User: The target is a putative pterin-4-alpha-carbinolamine dehydratase from Candidatus Peregrinibacteria.

Target sequence: MDDLSKKKCKPCEGGVAAMTPEAVEAMLREVKDWKTDIAATTIAKTFQFGDFQDAIVFTNKVARIAEEENHHPDIFIHKYRNVTISLNTHAIGGLSENDFIMAAKIDGLVERPEIMMV

Starting minibinder: DEEAEELLEEMEEEVEEDDDEDNDLVIQVYLAKKLFKQIMRMMKEAKKGGNKEAIKAIKKALKIFRKYLKELLKEILEKKKEKEKEKKKNG

Backbone model:
């Protein structure tokens, strides 16, 4: 089974249409507990940690992935230990495969973070 | 749209006061705020371009969005009420 987290984000230039709501719903089944708005234009998920330092560590790991993939989420730290990540593709005013690739990579940070040596 | 802004602000305050961290509702409010900003941006662009058909369609979408916000606020308030009943029952 192909894993979205192993794919690489591709540049998304003008002229590419945003995913349809049906395509978004299908892709949501490939990531864990991400939610979308009623118009299927943004996906988001809140991650909860034991304390503020763990939330910050997670945020820095997300930032590293975002720089590597050149696709940057919005990151919202709130209630000191909650981190809400939201993703969309601004150039197309909606969602692209890149948003789901990022979501899958970010999910991987909380499932197996200790496996990443270095 | 002032009504949508007020509804979103009220909902945000209600979910922030809830210590039990209902992530589904917090996420729904967060996403609703982002969608509202996107709708307002689309309206601004449609008016700038004089696109009367787009303006009409966006007004229709905004009406539907306000209905959704009212339903979402109702759900938030209902869940707070259920939590109070649970507290009384459990002690």
């Amino acid at each position: 089974m192909d894993d979205l987290s192993k794919k690489k984000c591709k540049p998304c230039e003008g002229g590419v249409a945003a995913m349809t709501p049906e395509a978004v719903e299908a892709m949501l089944r490939e990531v864990k507990d991400w939610k979308t708005d009623i118009a299927a234009t943004t996906i988001a998920k809140t991650f909860q940690f034991g304390d503020f330092q763990d939330a910050i560590v997670f945020t820095n790991k997300v930032a590293r992935i975002a720089e590597e993939e050149n696709h940057h989420p919005d990151i919202f730290i709130h209630k000191y230990r909650n981190v809400t990540i939201s993703l969309n593709t601004h150039a197309i005013g909606g969602l692209s495969e890149n948003d789901f690739i990022m979501a899958a990579k970010i999910d991987g940070l909380v499932e197996r973070p200790e496996i990443m040596m270095v | 749209d002032e009504e949508a802004e007020e509804l979103l602000e009220e909902m945000e305050e209600e979910v922030e006061e809830d210590d039990d961290e209902d992530n589904d509702l917090v996420i729904q409010v967060y996403l609703a705020k982002k969608l509202f900003k996107q709708i307002m941006r689309m309206m601004k662009e449609a008016k700038k371009g004089g696109n009367k058909e787009a303006i009409k369609a966006i007004k229709k979408a905004l009406k539907i969005f306000r209905k959704y916000l009212k339903e979402l606020l109702k759900e938030i308030l209902e869940k707070k009420k259920e939590k109070e009943k649970e507290k009384k029952k459990n002690g």

Expert: All structures and outcomes here come from computational prediction, with nothing measured experimentally.

User: What do the binder mutations L31F and Y68R do? Leu31 nestles against target Lys35, Thr36, Asp37, Thr42 and Ala44, and Tyr68 rests on target Ile38.

Expert: The variant comes out far behind the starting design in the prediction, with no reliable placement on the target. Phenylalanine may crowd Leu31's site, or arginine may suit the hydrophobic Ile38 poorly.

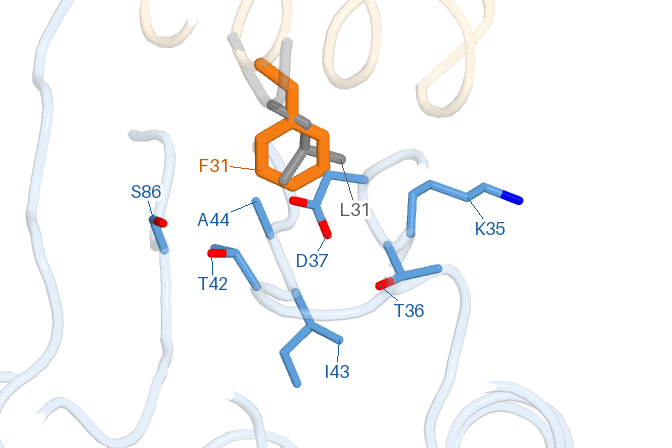
L31F near target Asp37, Thr42 and Ala44, with the old side chain gray, the new one orange and target residues blue. Throughout, dashed lines are the polar contacts of just the one model drawn; the discussion ignores those that don't recur across predictions.

User: What about V15L and N23L? Val15 grazes target Lys79, and Asn23 grazes target Thr46.

Expert: The pair is predicted to be beneficial and becomes the current lead. Leu15 makes a backbone hydrogen bond with target Lys79, while Leu23 brushes target Thr46 and Gln48. Both leucines also favor helices, which may steady these contacts.

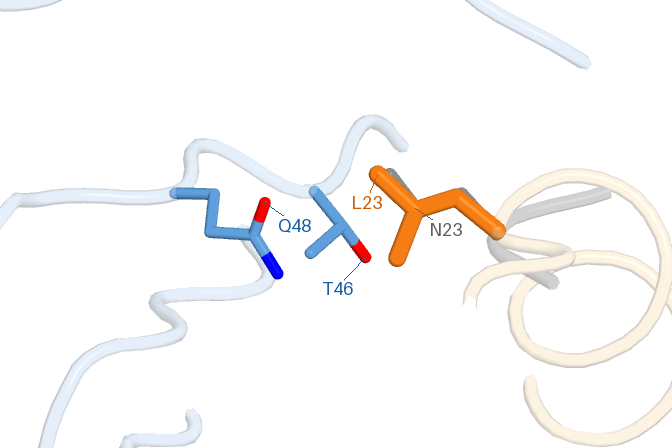
N23L beside target Thr46 and Gln48.

User: And I27Q with L31Y? Ile27 lies against target Lys35, Ala44 and Lys45, sharing part of Leu31's patch.

Expert: This falls far behind the current lead, and the prediction cannot settle on a complex. Both replacements are longer and more polar, so either might fit badly against the target's strand.

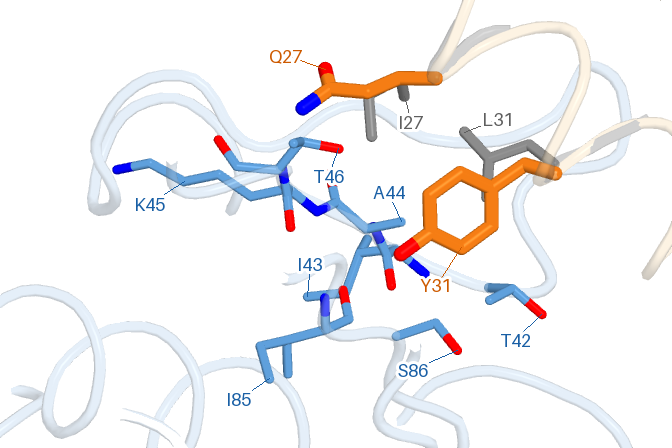
L31Y and I27Q laid onto the earlier pose, near target Thr42, Ala44 and Thr46.

User: How about L35F and Y68F? Leu35 covers target Asp37, Ile38 and Ala39, and Tyr68 also meets that isoleucine.

Expert: They are predicted to be strongly deleterious, leaving the binding mode uncertain. A rigid ring at 35 may not fit this target loop, though Tyr68's lost hydroxyl could also matter.

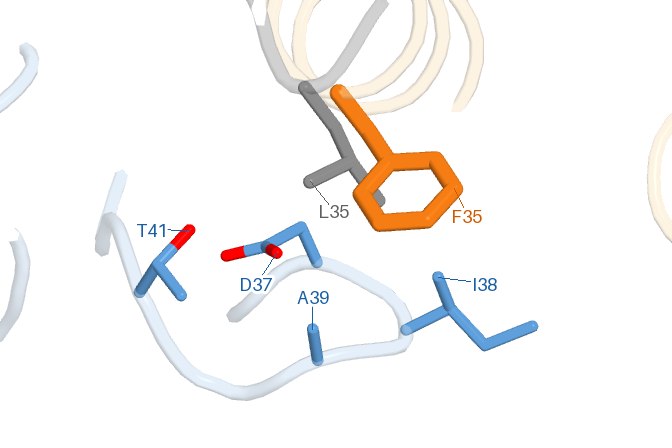
L35F beside target Asp37, Ile38 and Ala39.

User: What if Leu35, on that same loop, changes through L35E, together with K88A? Lys88 has no lasting target contact.

Expert: The prediction puts this far behind, without a dependable pose. Glutamate would bring negative charge near target Asp37, a possible cost in this lead, but the mutation is not isolated.

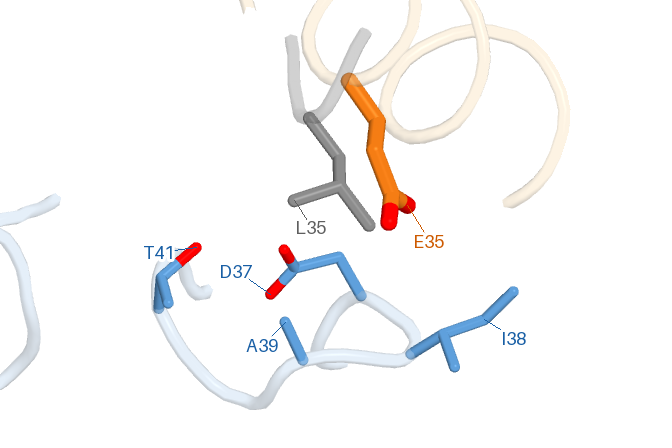
L35E near target Asp37, Ile38 and Ala39.

User: What about D24S, V26K and Y30H? Asp24 and Val26 skim target Lys35 and His78, respectively. Tyr30 lies across target Ala44, Phe76, Thr84 and Ser86, hydrogen bonding to the serine.

Expert: A large deleterious effect is predicted, and no convincing complex forms. Tyr30 has the most to lose, and histidine probably cannot match its reach.

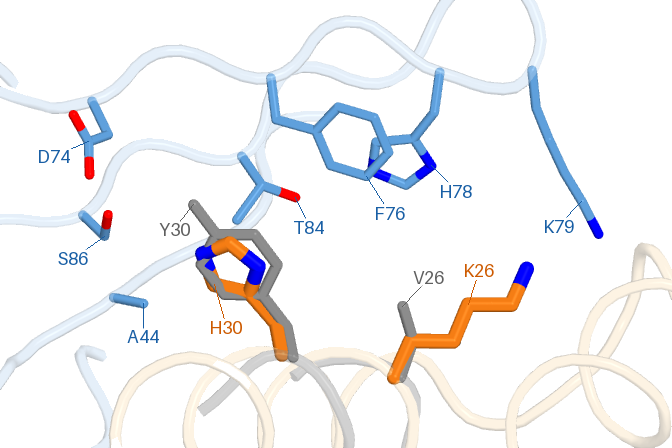
Y30H and V26K laid onto the earlier pose, near target Phe76, His78 and Ser86.

User: And E16K with E21F? Glu16 lightly touches target Lys79, and Glu21 makes no regular contact.

Expert: The variant comes out behind in the prediction. Neither new residue engages the target. Removing negative charge near target Lys79 and Arg81 plausibly weakens the attraction.

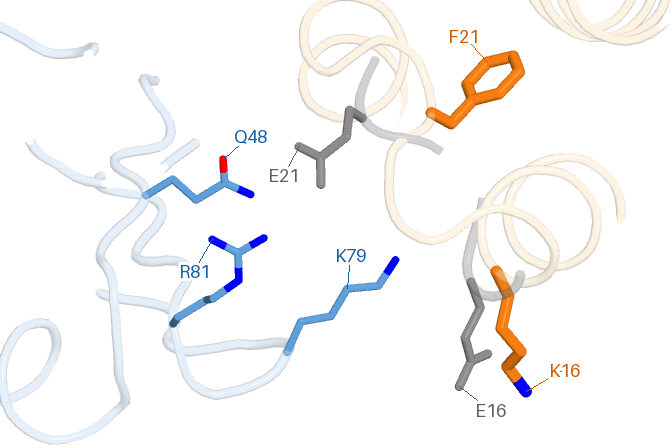
E21F and E16K with target Gln48, Lys79 and Arg81.

User: What do L31T and Y68A do? Leu31 sits by target Thr42 and Ala44, and Tyr68 by target Ile38.

Expert: They land far behind the current lead, with no trustworthy predicted pose. Both side chains shrink, probably giving up hydrophobic contact.

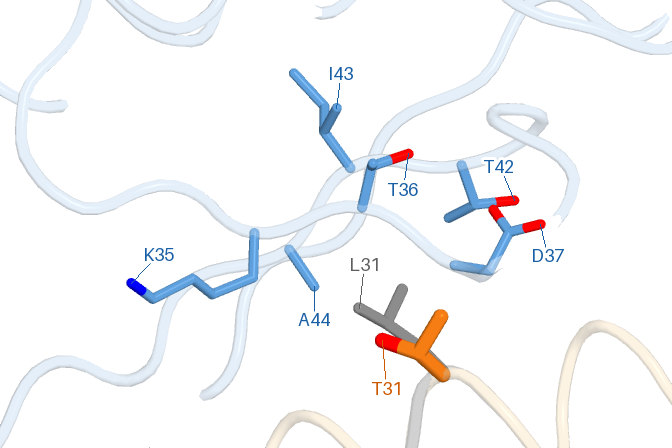
L31T laid onto the earlier pose, near target Asp37, Thr42 and Ala44.

User: How about L23K and Y68S? Leu23 brushes target Thr46 and Gln48, while Tyr68 leans on target Ile38.

Expert: These are predicted to be deleterious. Lys23 only skims target Gln48, Ser68 hardly reaches target Ile38, and binder Gln38 loses a hydrogen bond to the backbone of target Gly93. The pose survives without Tyr68, which suggests that changing Leu31 contributed to the larger losses when both were mutated.

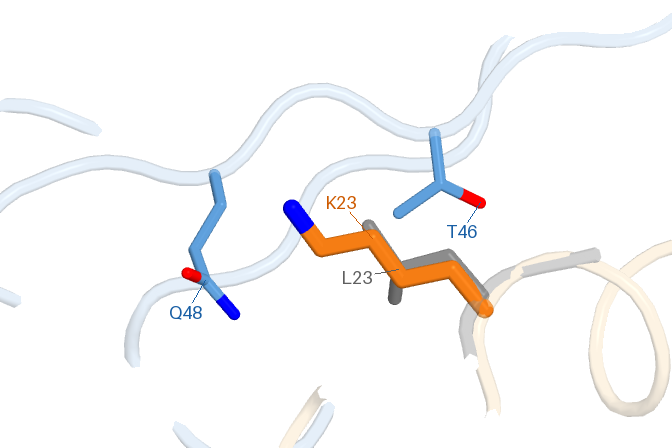
L23K beside target Thr46 and Gln48.

User: And D24A, L31A and Q38R? Asp24 grazes target Lys35, Leu31 occupies its patch by target Ala44, and Gln38 hydrogen bonds to target Thr41 and Gly93.

Expert: The prediction places this far behind and finds no clear docking arrangement. Alanine likely leaves a gap at 31, though arginine may also disrupt Gln38's hydrogen bonds.

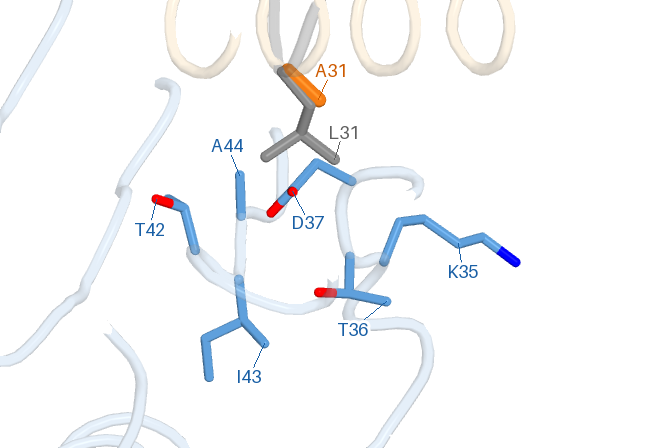
L31A laid onto the earlier pose, near target Lys35, Thr42 and Ala44.

User: What about L15I and V26I? Leu15 has its backbone hydrogen bond with target Lys79, and Val26 skims target His78.

Expert: The pair comes out behind in the prediction. Ile15 loses the contact, and Ile26 still only skims the histidine. Isoleucine branches near the backbone, like the original valine at 15, which may suit that helix less well than leucine.

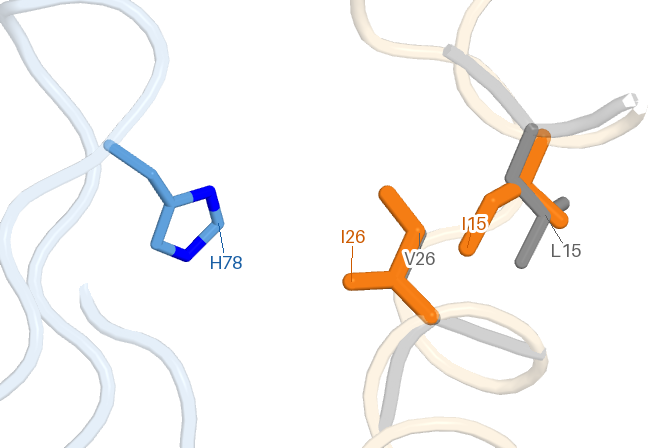
V26I and L15I, with target His78.

User: And E21D with Y30R? Glu21 has no persistent contact, while Tyr30 spans target Ala44, Phe76, Thr84 and Ser86.

Expert: These are predicted to be strongly deleterious, and the binder's placement becomes unreliable. Flexible, charged arginine is probably a poor substitute for a ring lying against target Phe76.

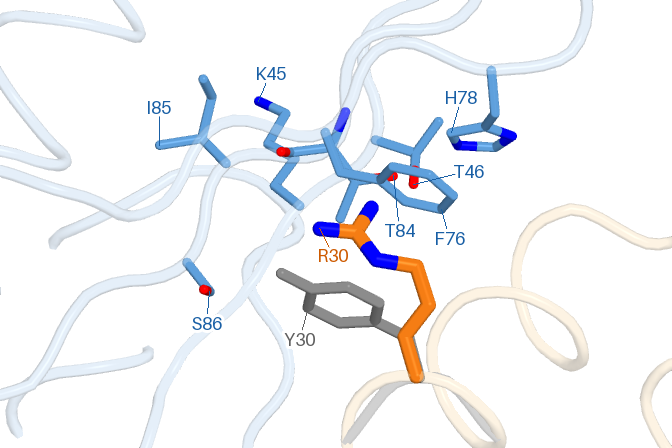
Y30R laid onto the earlier pose, near target Phe76, Thr84 and Ser86.

User: How do E21K and L35V fare? Glu21 holds nothing consistently, and Leu35 covers target Asp37, Ile38 and Ala39.

Expert: They come out far behind, with no well-defined complex predicted. Valine may be too short for the loop, or lysine may repel target Lys79.

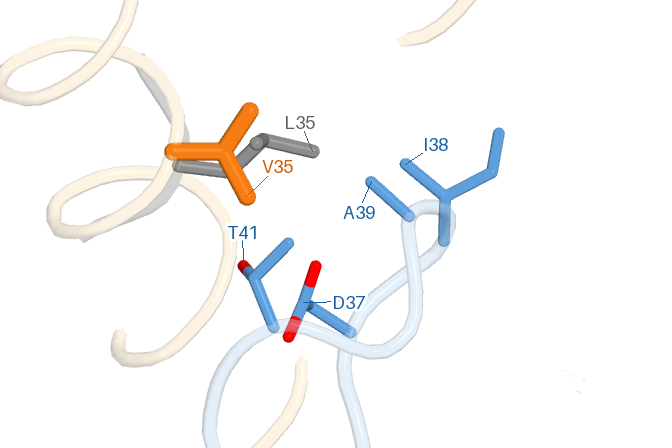
L35V beside target Asp37, Ile38 and Ala39.

User: What about I27S, K44R and K70R? Ile27 rests on target Lys35, Ala44 and Lys45, and neither binder lysine engages the target.

Expert: This variant comes out ahead in the prediction and becomes the current lead. Ser27 hydrogen bonds to both the backbone and side chain of target Thr46, while the arginines stay out of contact. Binder Leu23 and Asp24 sit more firmly against the target, although Tyr30, Lys34 and Gln38 give up some contact. A small hydroxyl probably suits this strand, but serine's share of the gain is not isolated.

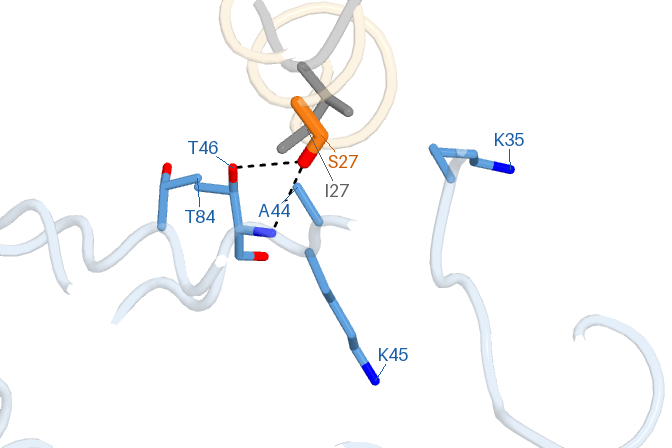
I27S near target Lys35, Ala44 and Thr46.

User: What does L35E do in this lead, with N51D and A57K? Leu35 still covers target Asp37, Ile38 and Ala39, and the other two have no stable contacts.

Expert: The combination is predicted to be neutral and is not kept. Glu35 hydrogen bonds to the backbone of target Ile38 and Ala39, perhaps offsetting repulsion from target Asp37. Asp51 and Lys57 stay clear. The earlier L35E variant fared far worse, so the surrounding sequence appears to matter.

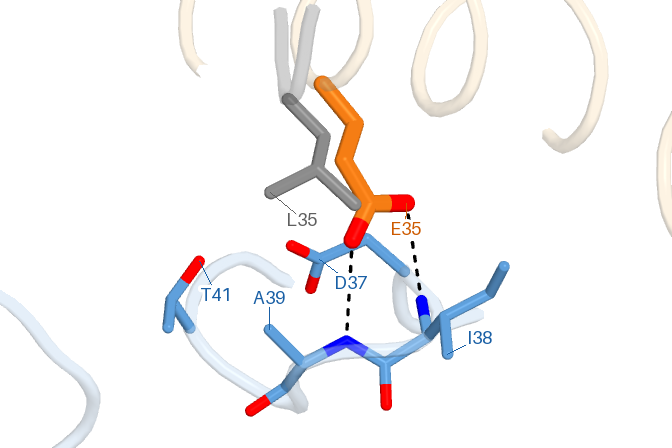
L35E with target Asp37, Ile38 and Ala39.

User: And L15A, E16L and D24M? Leu15 now only grazes target Lys79, Glu16 lies against it with a backbone hydrogen bond, and Asp24 forms a salt bridge with target Lys35.

Expert: The prediction has this far behind. Ala15 loses contact, Leu16 keeps just the backbone bond, and Met24 touches target Asp33 and Lys35 without a salt bridge. Binder Glu21 also slips off target Lys79. Stripping acidic partners from both target lysines is a likely cause.

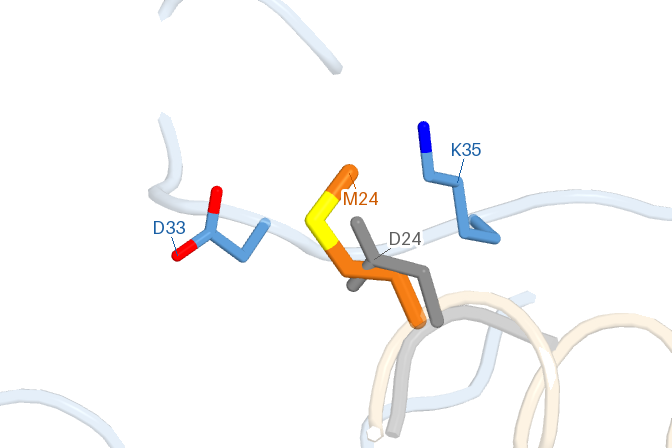
D24M beside target Asp33 and Lys35.

User: How about D18M and Y30L? Asp18 makes a backbone hydrogen bond with target Lys79. Tyr30 contacts target Phe76 and Thr84 and hydrogen bonds to target Ser86.

Expert: Together they are predicted to be deleterious. Met18 merely brushes the lysine, and Leu30 keeps the phenylalanine and threonine but loses the serine. Hydrophobic bulk at 30 seems to preserve the pose, while either lost hydrogen bond could explain the decline.

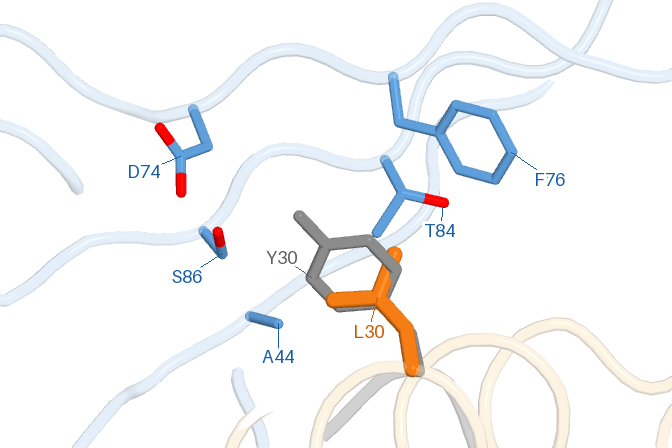
Y30L near target Phe76, Thr84 and Ser86.

User: And L23N with K34S? Leu23 rests on target Thr46 and Gln48, and Lys34 forms a salt bridge with target Asp74.

Expert: This comes out far behind in the prediction. Asn23 retains only target Thr46, Ser34 just skims target Thr42, and binder Tyr30 loses its hydrogen bond. Serine cannot replace the salt bridge, which probably adds to the cost of losing leucine.

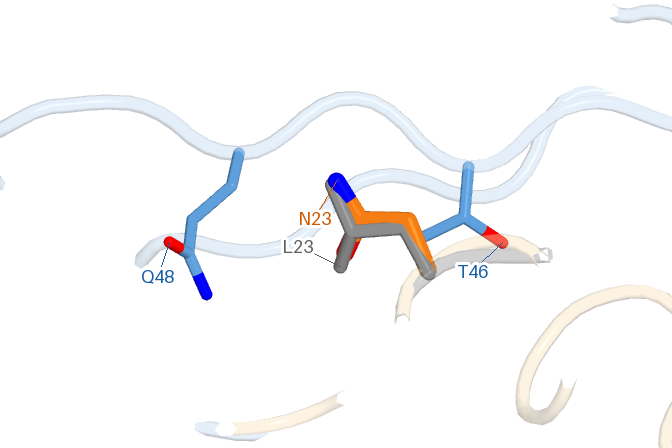
L23N beside target Thr46 and Gln48.

User: What about Q28L and F65L? Gln28 lies against target Lys35, and Phe65 grazes target Ile38.

Expert: They are predicted to be beneficial, giving a new current lead. Each leucine keeps its predecessor's contact, so the contacts do not explain the gain. Leu28 might better match the hydrocarbon stem of target Lys35.

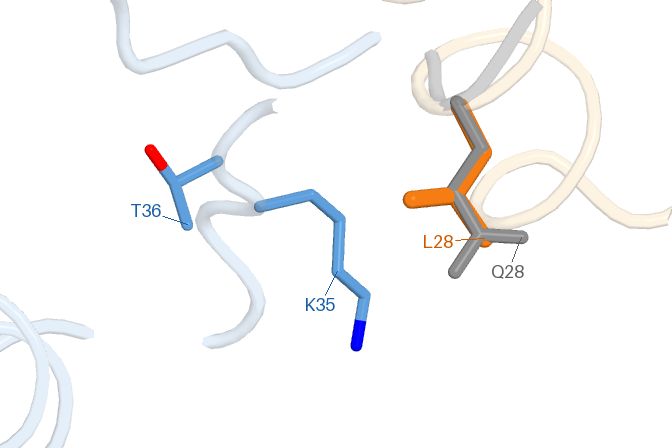
Q28L near target Lys35 and Thr36.

User: Which design is best overall, and what does this target want?

Expert: The current lead is best, far ahead of the start in the prediction and with a confidently modelled interface. It carries V15L, N23L, I27S, Q28L, K44R, F65L and K70R.

Final sequence: DEEAEELLEEMEEELEEDDDEDLDLVSLVYLAKKLFKQIMRMMREAKKGGNKEAIKAIKKALKILRKYLRELLKEILEKKKEKEKEKKKNG

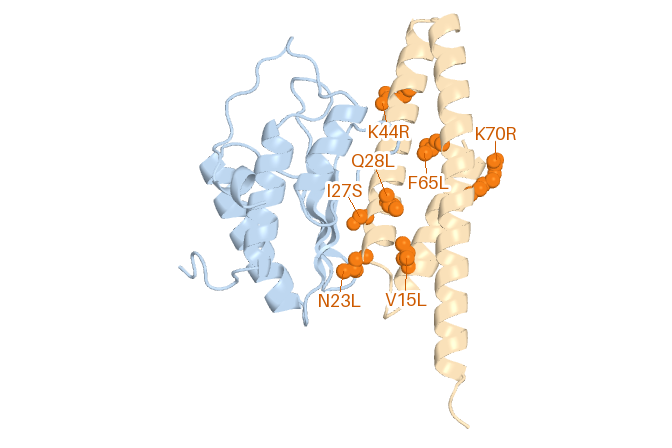
The final complex, with the target pale blue, the binder pale orange and changed side chains as orange spheres.

The predictions favor an interface carried by the binder's second helix, though no mutation was tested alone. Position 31 favors leucine against target Thr42 and Ala44, and position 30 favors tyrosine, covering target Phe76 and hydrogen bonding to target Ser86. Target Thr46 suits a small hydroxyl at 27, with leucine nearby at 23. Binder Leu35 and Tyr68 cover target Ile38, although glutamate at 35 is tolerated in one setting.

Around this core, the predictions favor complementary charges: binder Lys34 for target Asp74, binder Asp24 beside Leu28 for target Lys35, and the acidic binder residues Glu16, Asp18 and Glu21, together with Leu15, for target Lys79. They argue against enlarging or shrinking Leu31, replacing Tyr30, putting phenylalanine or valine at 35, or removing these charged partners.